The target is a putative NTP binding protein from Legionella.

Target sequence: MMQQSLEFKLSNELTFDTVESDYKRLLKAIQDNDTKNFCLDLQHVTECDSAGLALLIEAKRLCKQYDKSLLIHGMSKDIYALAKFGGVEVMINDKQ

Starting nanobody, numbered sequentially like the target: EVQLVESGGGLVQAGGSLRLSCVASGITLSDYYLAWYRQPPGNERDWVATIVNDQTFYADSVKGRFTVSRDNAKNTLYLQMNSLEPEDTATYYCWDQDEEIWGQGTLVTVSS

Predicted complex (target, then binder):
């Protein structure tokens, strides 16, 4: 039986200017949907700072709090490098 | 002495197809997060496709044309590319999240 996932799109920028709005949208989506499996599609994200990384960590924490899984995909090489430099690539290694 | 080796690239006409392979040696490819990226000439490396467990995800620009798959018996990750367009011209790299390693890349050139 194929599992149904909800694909949630963040803003094109993940920065201190956008994270509060994105957080509110994500929380509402988590609360309003019965779907257990959430996916964040980062392919359109062109800019990410430390606030953006914190949002990704918080997204994983929120999904766990609501007994949901979170998969992050589409991350550009540059954003992945920033996450690794900041010590937060664990959100990419969700399987363990 | 862990290596990922991409192959299958080449020159192809627009509308054509290619299948890329990524063979791992020194490790078993990850069961749970493998990806393809590409770097167009003069540009940065962009995400193409991901396979994690049984789920696949694709960049919007390749959806419906590309298929990522894995053959565990051959320790190989594949990218089937159909309906190729000139904008698909790039060096294609495979990536294993667990080892955090890239291959050397395989060049795909799509002529009009």

Nothing here is measured in a lab: every structure and every effect is a computed prediction.

## Positions 57 and 100

What happens with methionine in place of Phe57 in the binder's CDR2 and alanine in place of Glu100 in CDR3? Predicted affinity falls sharply. In the starting design, Phe57 rests against the target's Cys39, Leu71 and His73, while Glu100 hydrogen-bonds to its Tyr80 and forms a salt bridge with its Lys84. The variant has no reliable pose, and either edit could be responsible.

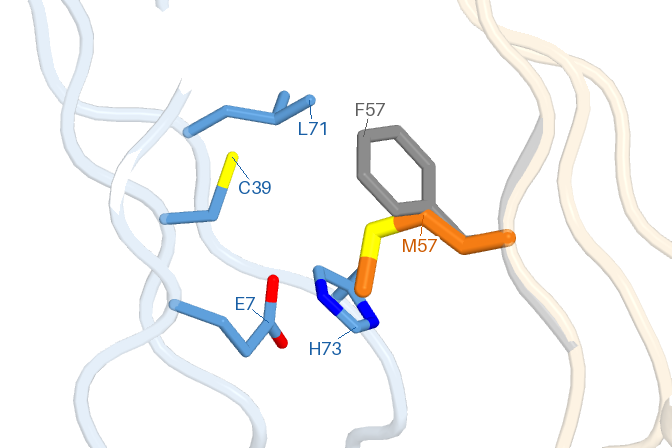
Methionine in place of Phe57, overlaid on the earlier pose, with the old side chain gray, the new one orange and the target's Cys39, Leu71 and His73 blue. Throughout, dashed lines are the polar contacts of just the one model drawn; the discussion ignores those that don't recur across predictions.

## Position 33

How does arginine in place of Tyr33, in CDR1, fare? It is predicted to weaken binding. The tyrosine lies against the target's Leu71 and hydrogen-bonds to the backbone of its Ile72. Arginine could in principle do both, and without a dependable pose the loss is unexplained.

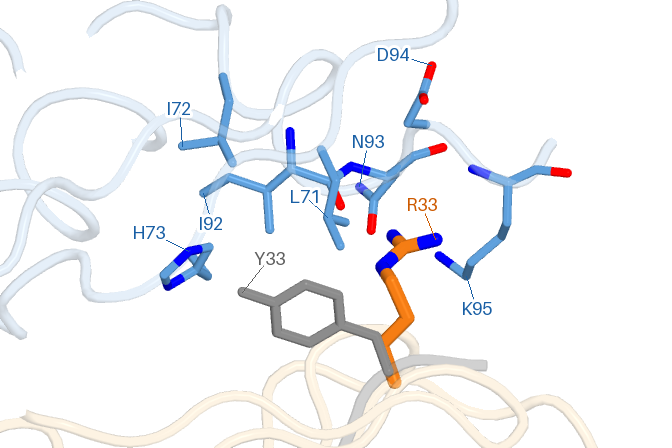
Arginine in place of Tyr33, overlaid on the earlier pose, near the target's Leu71, Ile72 and Lys95.

## Position 57

What about isoleucine in place of Phe57? This edit is predicted to be severely damaging. The complex is too uncertain to read, but a side chain that branches next to the backbone may fit poorly on the target strands the ring covers.

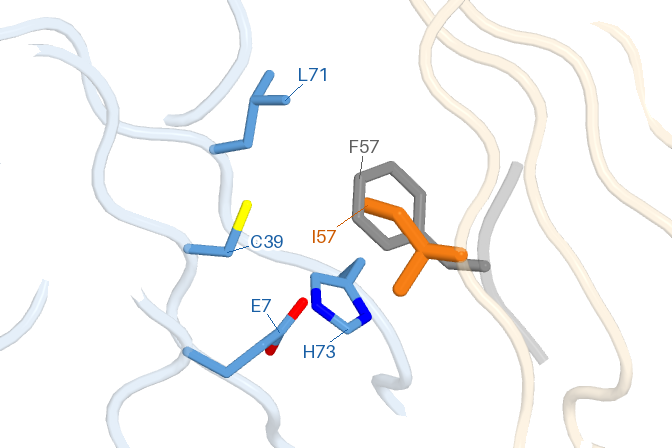
Isoleucine in place of Phe57, with the target's Cys39, Leu71 and His73.

## Positions 58 and 97

What follows from arginine in place of Tyr58 in CDR2 and leucine in place of Gln97 in CDR3? The pair is expected to reduce affinity greatly. Tyr58 only grazes the target's Gln43, whereas Gln97 hydrogen-bonds to the target's Asn93 and Ile92 backbone. Leucine cannot make those bonds, though with two edits and no trustworthy pose the cause stays open.

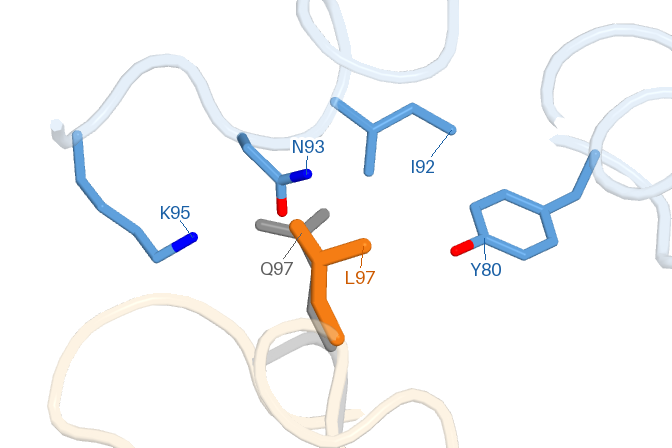
Leucine in place of Gln97, overlaid on the earlier pose, near the target's Tyr80, Ile92 and Asn93.

## Positions 32, 52 and 57

What comes of histidine in place of Tyr32 in CDR1, with isoleucine in place of Val52 and tyrosine in place of Phe57 in CDR2? Together they are predicted to be tolerated. Tyr57 keeps the old ring's contacts and also reaches the target's Glu7. Positions 32 and 52 loosen their contact with the target's Lys95 and Leu71 respectively, while the binder's Asp31 and Arg45 gain backbone hydrogen bonds. Gains and losses may cancel, and the starting sequence remains the working design.

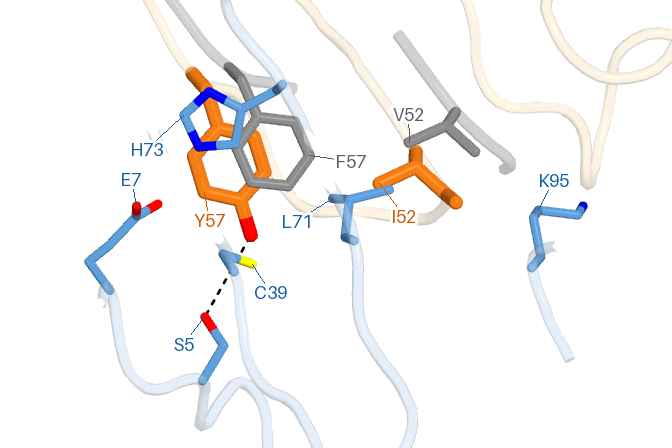
Tyrosine in place of Phe57 and isoleucine in place of Val52, with the target's Glu7, Leu71, His73 and Lys95.

## Positions 32 and 98

How does the binder respond to phenylalanine in place of Tyr32 and threonine in place of Asp98, in CDR3? Predicted affinity drops steeply. Both original residues meet the target's Lys95, Tyr32 by packing and Asp98 through a salt bridge that threonine cannot form. No clear pose emerges.

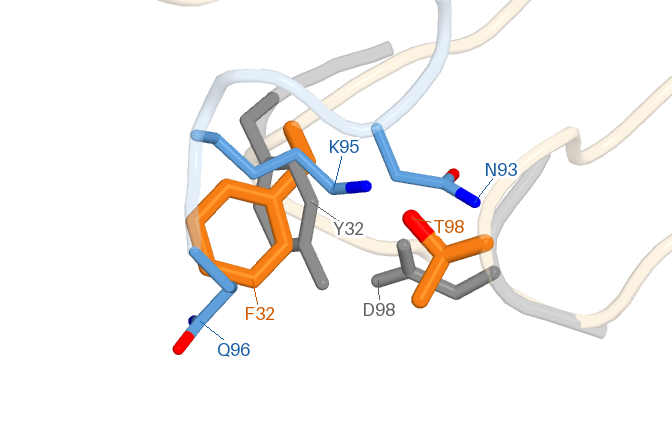
Phenylalanine in place of Tyr32 and threonine in place of Asp98, overlaid on the earlier pose, near the target's Asn93 and Lys95.

## Position 98

What does glutamine in place of Asp98 do? It is predicted to weaken binding greatly. Glutamine is polar but uncharged, so although its placement is uncertain, the result suggests that the target's Lys95 needs an acidic partner.

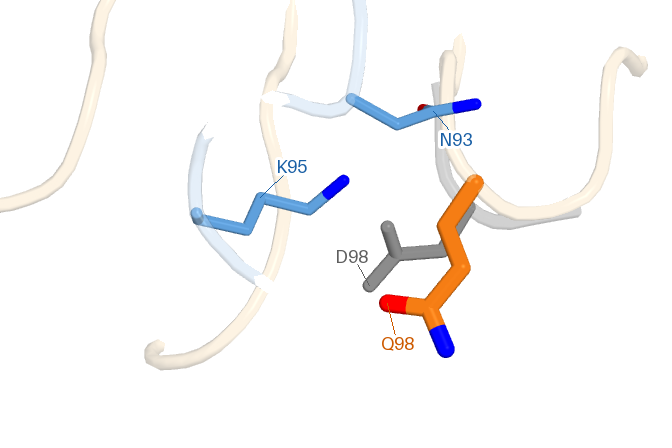
Glutamine in place of Asp98, overlaid on the earlier pose, near the target's Asn93 and Lys95.

## Positions 97 and 98

And histidine in place of Gln97 together with glutamine in place of Asp98? A large fall in affinity is predicted, with no settled pose. Histidine may disturb the bonds to the target's Ile92 and Asn93, but Gln98 is costly by itself, so histidine's share is unknown.

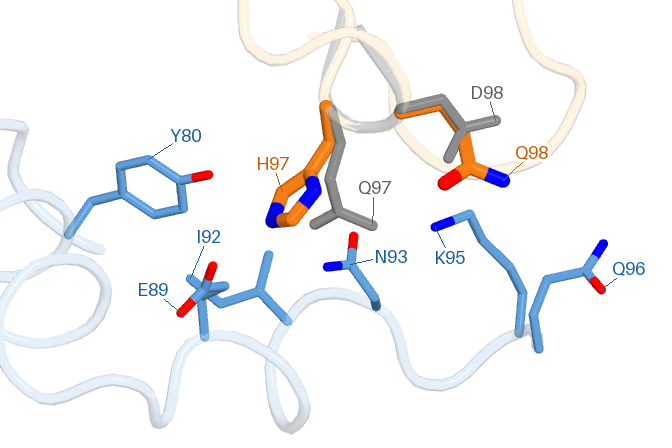
Histidine in place of Gln97 and glutamine in place of Asp98, overlaid on the earlier pose, near the target's Ile92, Asn93 and Lys95.

## Position 32

What is the effect of phenylalanine in place of Tyr32 alone? Predicted affinity holds steady, and the edit is not kept. The ring still leans on the target's Lys95 and now also on Asn93 and Asp94. The hydroxyl seems dispensable, which points to Thr98 as the trouble in the earlier pair.

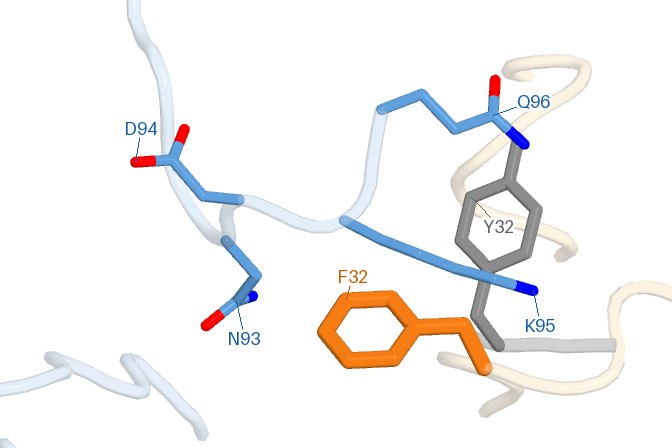
Phenylalanine in place of Tyr32, with the target's Asn93, Asp94 and Lys95.

## Positions 55 and 57

How do arginine in place of Gln55 and leucine in place of Phe57, both in CDR2, perform? They are predicted to strengthen binding, and this variant becomes the working design. Arg55 brushes the target's Ser5 and Leu71, as glutamine does, plus Cys39. Leu57 retains only His73 of the ring's partners.

Elsewhere, the binder's Tyr33 loses its hydrogen bond and Val52 eases off the target's Leu71, while framework residues Tyr37 and Glu44 gain contact with the target's Ser76. The binder may be settling differently, but neither edit can be credited alone.

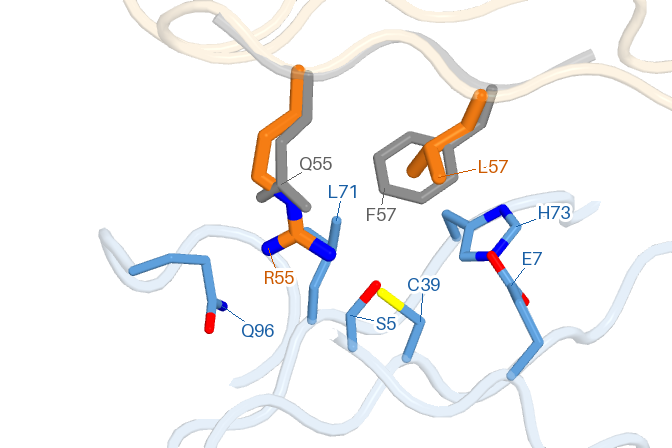
Leucine in place of Phe57 and arginine in place of Gln55, with the target's Ser5, Cys39, Leu71 and His73.

## Positions 33, 97 and 100

What results from threonine in place of Tyr33, glutamate in place of Gln97 and glycine in place of Glu100? The trio is predicted to be highly damaging. Tyr33 now only skims the target's His73 and Gly74, but Gln97 hydrogen-bonds to its Asn93 and Glu100 pairs with its Lys84. Glycine removes that salt bridge, one possible cause in a variant that cannot be placed reliably.

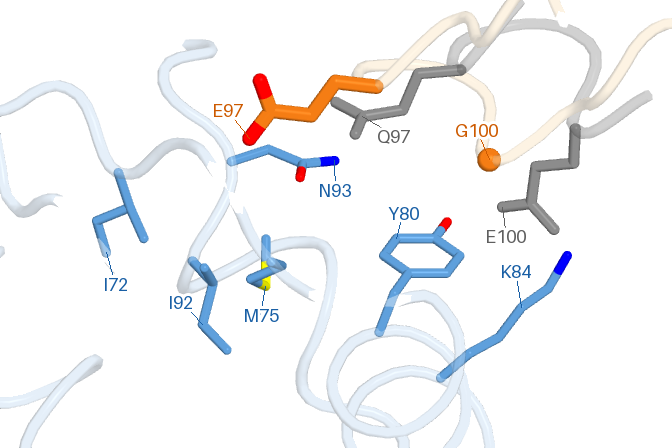
Glutamate in place of Gln97 and glycine in place of Glu100, with the target's Tyr80, Lys84 and Asn93.

## Position 100

What about glutamine in place of Glu100? It is expected to reduce affinity sharply, and the pose becomes uncertain. Glutamine has nearly the same shape but no charge, so the salt bridge to the target's Lys84 is probably what matters.

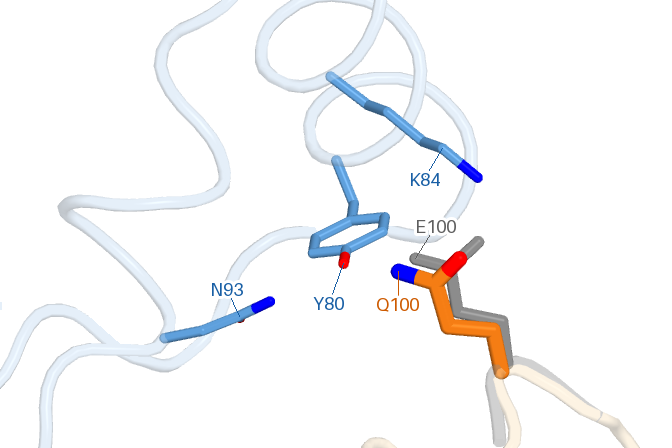
Glutamine in place of Glu100, overlaid on the earlier pose, near the target's Tyr80 and Lys84.

## Positions 33, 55 and 100

What do phenylalanine in place of Tyr33, leucine in place of Arg55 and arginine in place of Glu100 bring? Predicted affinity falls a long way, with no credible pose. Tyr33 and Arg55 make only light contacts in the working design. The likeliest culprit is Arg100, which would set a positive charge against the target's Lys84, though the edits are not separated.

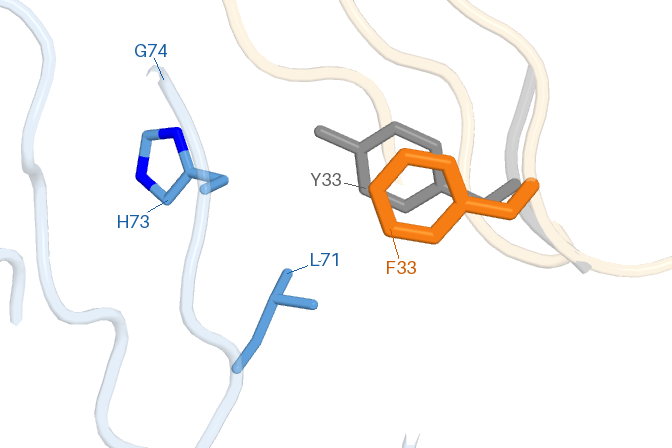
Phenylalanine in place of Tyr33, overlaid on the earlier pose, near the target's Leu71, His73 and Gly74.

## Positions 52 and 58

How do tyrosine in place of Val52 and threonine in place of Tyr58 turn out? They are predicted to weaken binding severely. The original residues just reach the target's Leu71 and Gln43 respectively, so lost contacts explain little. Crowding or a reshaped CDR2 is possible, but no firm pose shows either.

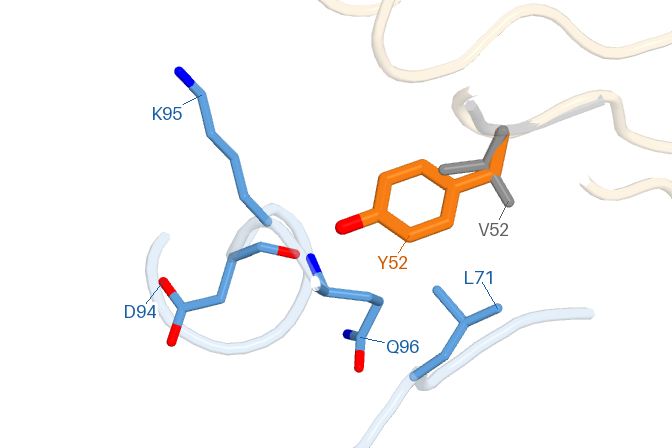
Tyrosine in place of Val52, overlaid on the earlier pose, near the target's Leu71 and Lys95.

## Position 32 again

What happens with glutamine in place of Tyr32? The edit is predicted to be advantageous and joins the working design. Glutamine touches the target's Lys95 more lightly than tyrosine does, and the binder's Gln97 stops packing against the target's Asn93. These contacts do not explain the gain, but a ring appears unnecessary here.

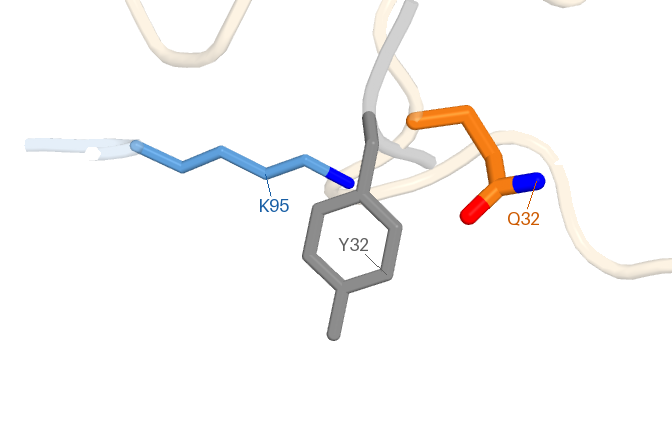
Glutamine in place of Tyr32, with the target's Lys95.

## Positions 32, 33 and 99

What of asparagine in place of Gln32, arginine in place of Tyr33 and, in CDR3, aspartate in place of Glu99? Predicted affinity rises, and all three enter the working design. Position 32 still only grazes the target's Lys95, and position 99 has no consistent contact before or after. Tyr33 in the preceding design again meets the target's Leu71 and Ile72 backbone; Arg33 keeps both contacts and adds packing on Lys95.

The binder's Arg55 and Gln97 gain hydrogen bonds to the target's Ser5 and Asn93 respectively, while Leu57 and Gln97 give up packing on its Leu71 and Tyr80. No edit is isolated, but since Arg33 alone is unfavorable in the starting design, its effect probably depends on the surrounding sequence.

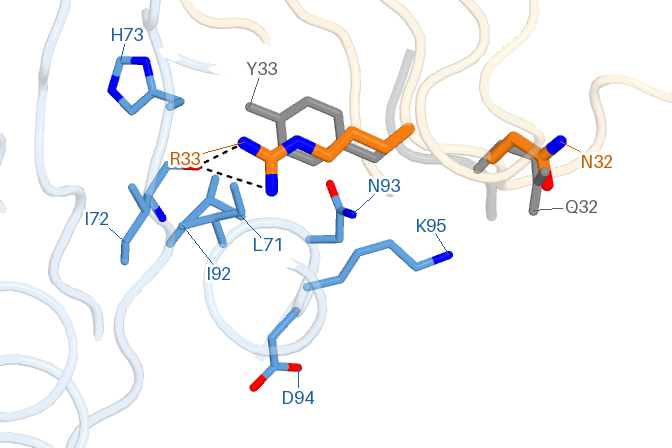
Arginine in place of Tyr33 and asparagine in place of Gln32, with the target's Leu71, Ile72 and Lys95.

## Positions 55, 57 and 100

What follows from alanine in place of Arg55, arginine in place of Leu57 and leucine in place of Glu100? The set is expected to reduce affinity greatly. It removes the side chains that bond to the target's Ser5, Tyr80 and Lys84, and brings a charge to the packing site on its His73. The pose is unresolved, and losing the acid at 100 could be enough.

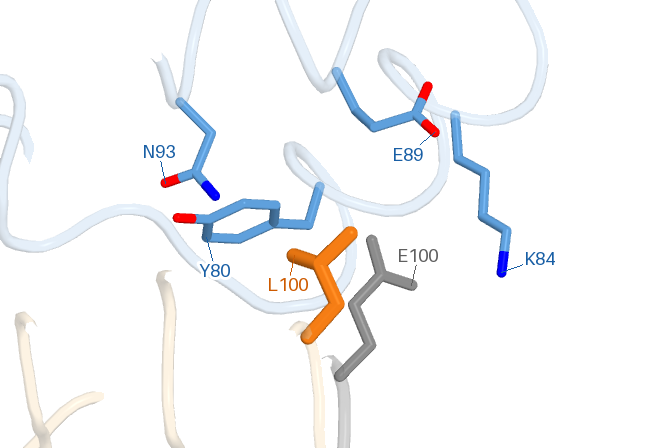
Leucine in place of Glu100, with the target's Tyr80, Lys84 and Glu89.

## What this target wants

The best design overall carries Asn32, Arg33, Arg55, Leu57 and Asp99. It has a confidently modelled interface and is predicted to bind far more strongly than the start.

Final sequence: EVQLVESGGGLVQAGGSLRLSCVASGITLSDNRLAWYRQPPGNERDWVATIVNDRTLYADSVKGRFTVSRDNAKNTLYLQMNSLEPEDTATYYCWDQDDEIWGQGTLVTVSS

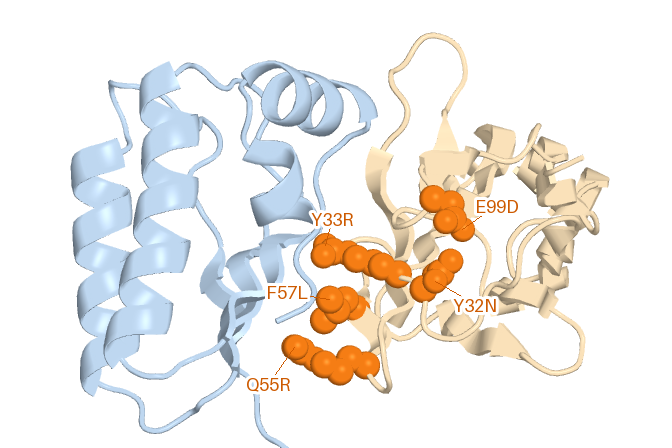
The final complex, with the target pale blue, the binder pale orange and the side chains that differ from the start as orange spheres.

The predictions most clearly favor two acids in the binder's CDR3: Asp98 for the target's Lys95, and Glu100 for its Lys84 and Tyr80, despite the like charge of its nearby Glu89. Avoid neutralizing either. Keeping Gln97 for the target's Asn93 also looks prudent, though it is never changed alone.

In CDR2, they favor leucine at 57 against the target's His73, together with Arg55 reaching its Ser5. An aromatic ring is also workable at 57, while isoleucine is best avoided. In CDR1, they favor a polar amide at 32, with Arg33 spanning the target's Leu71, Ile72 and Lys95, although that arginine is supported only alongside the other retained edits.

The remaining interface is never edited, so its preferences are untested. The binder's Tyr37, Glu44, Arg45 and Trp102 meet the target from Met75 to Asp78, Trp47 and Asp60 gather around its Gln43, and Trp95 rests on its Tyr80.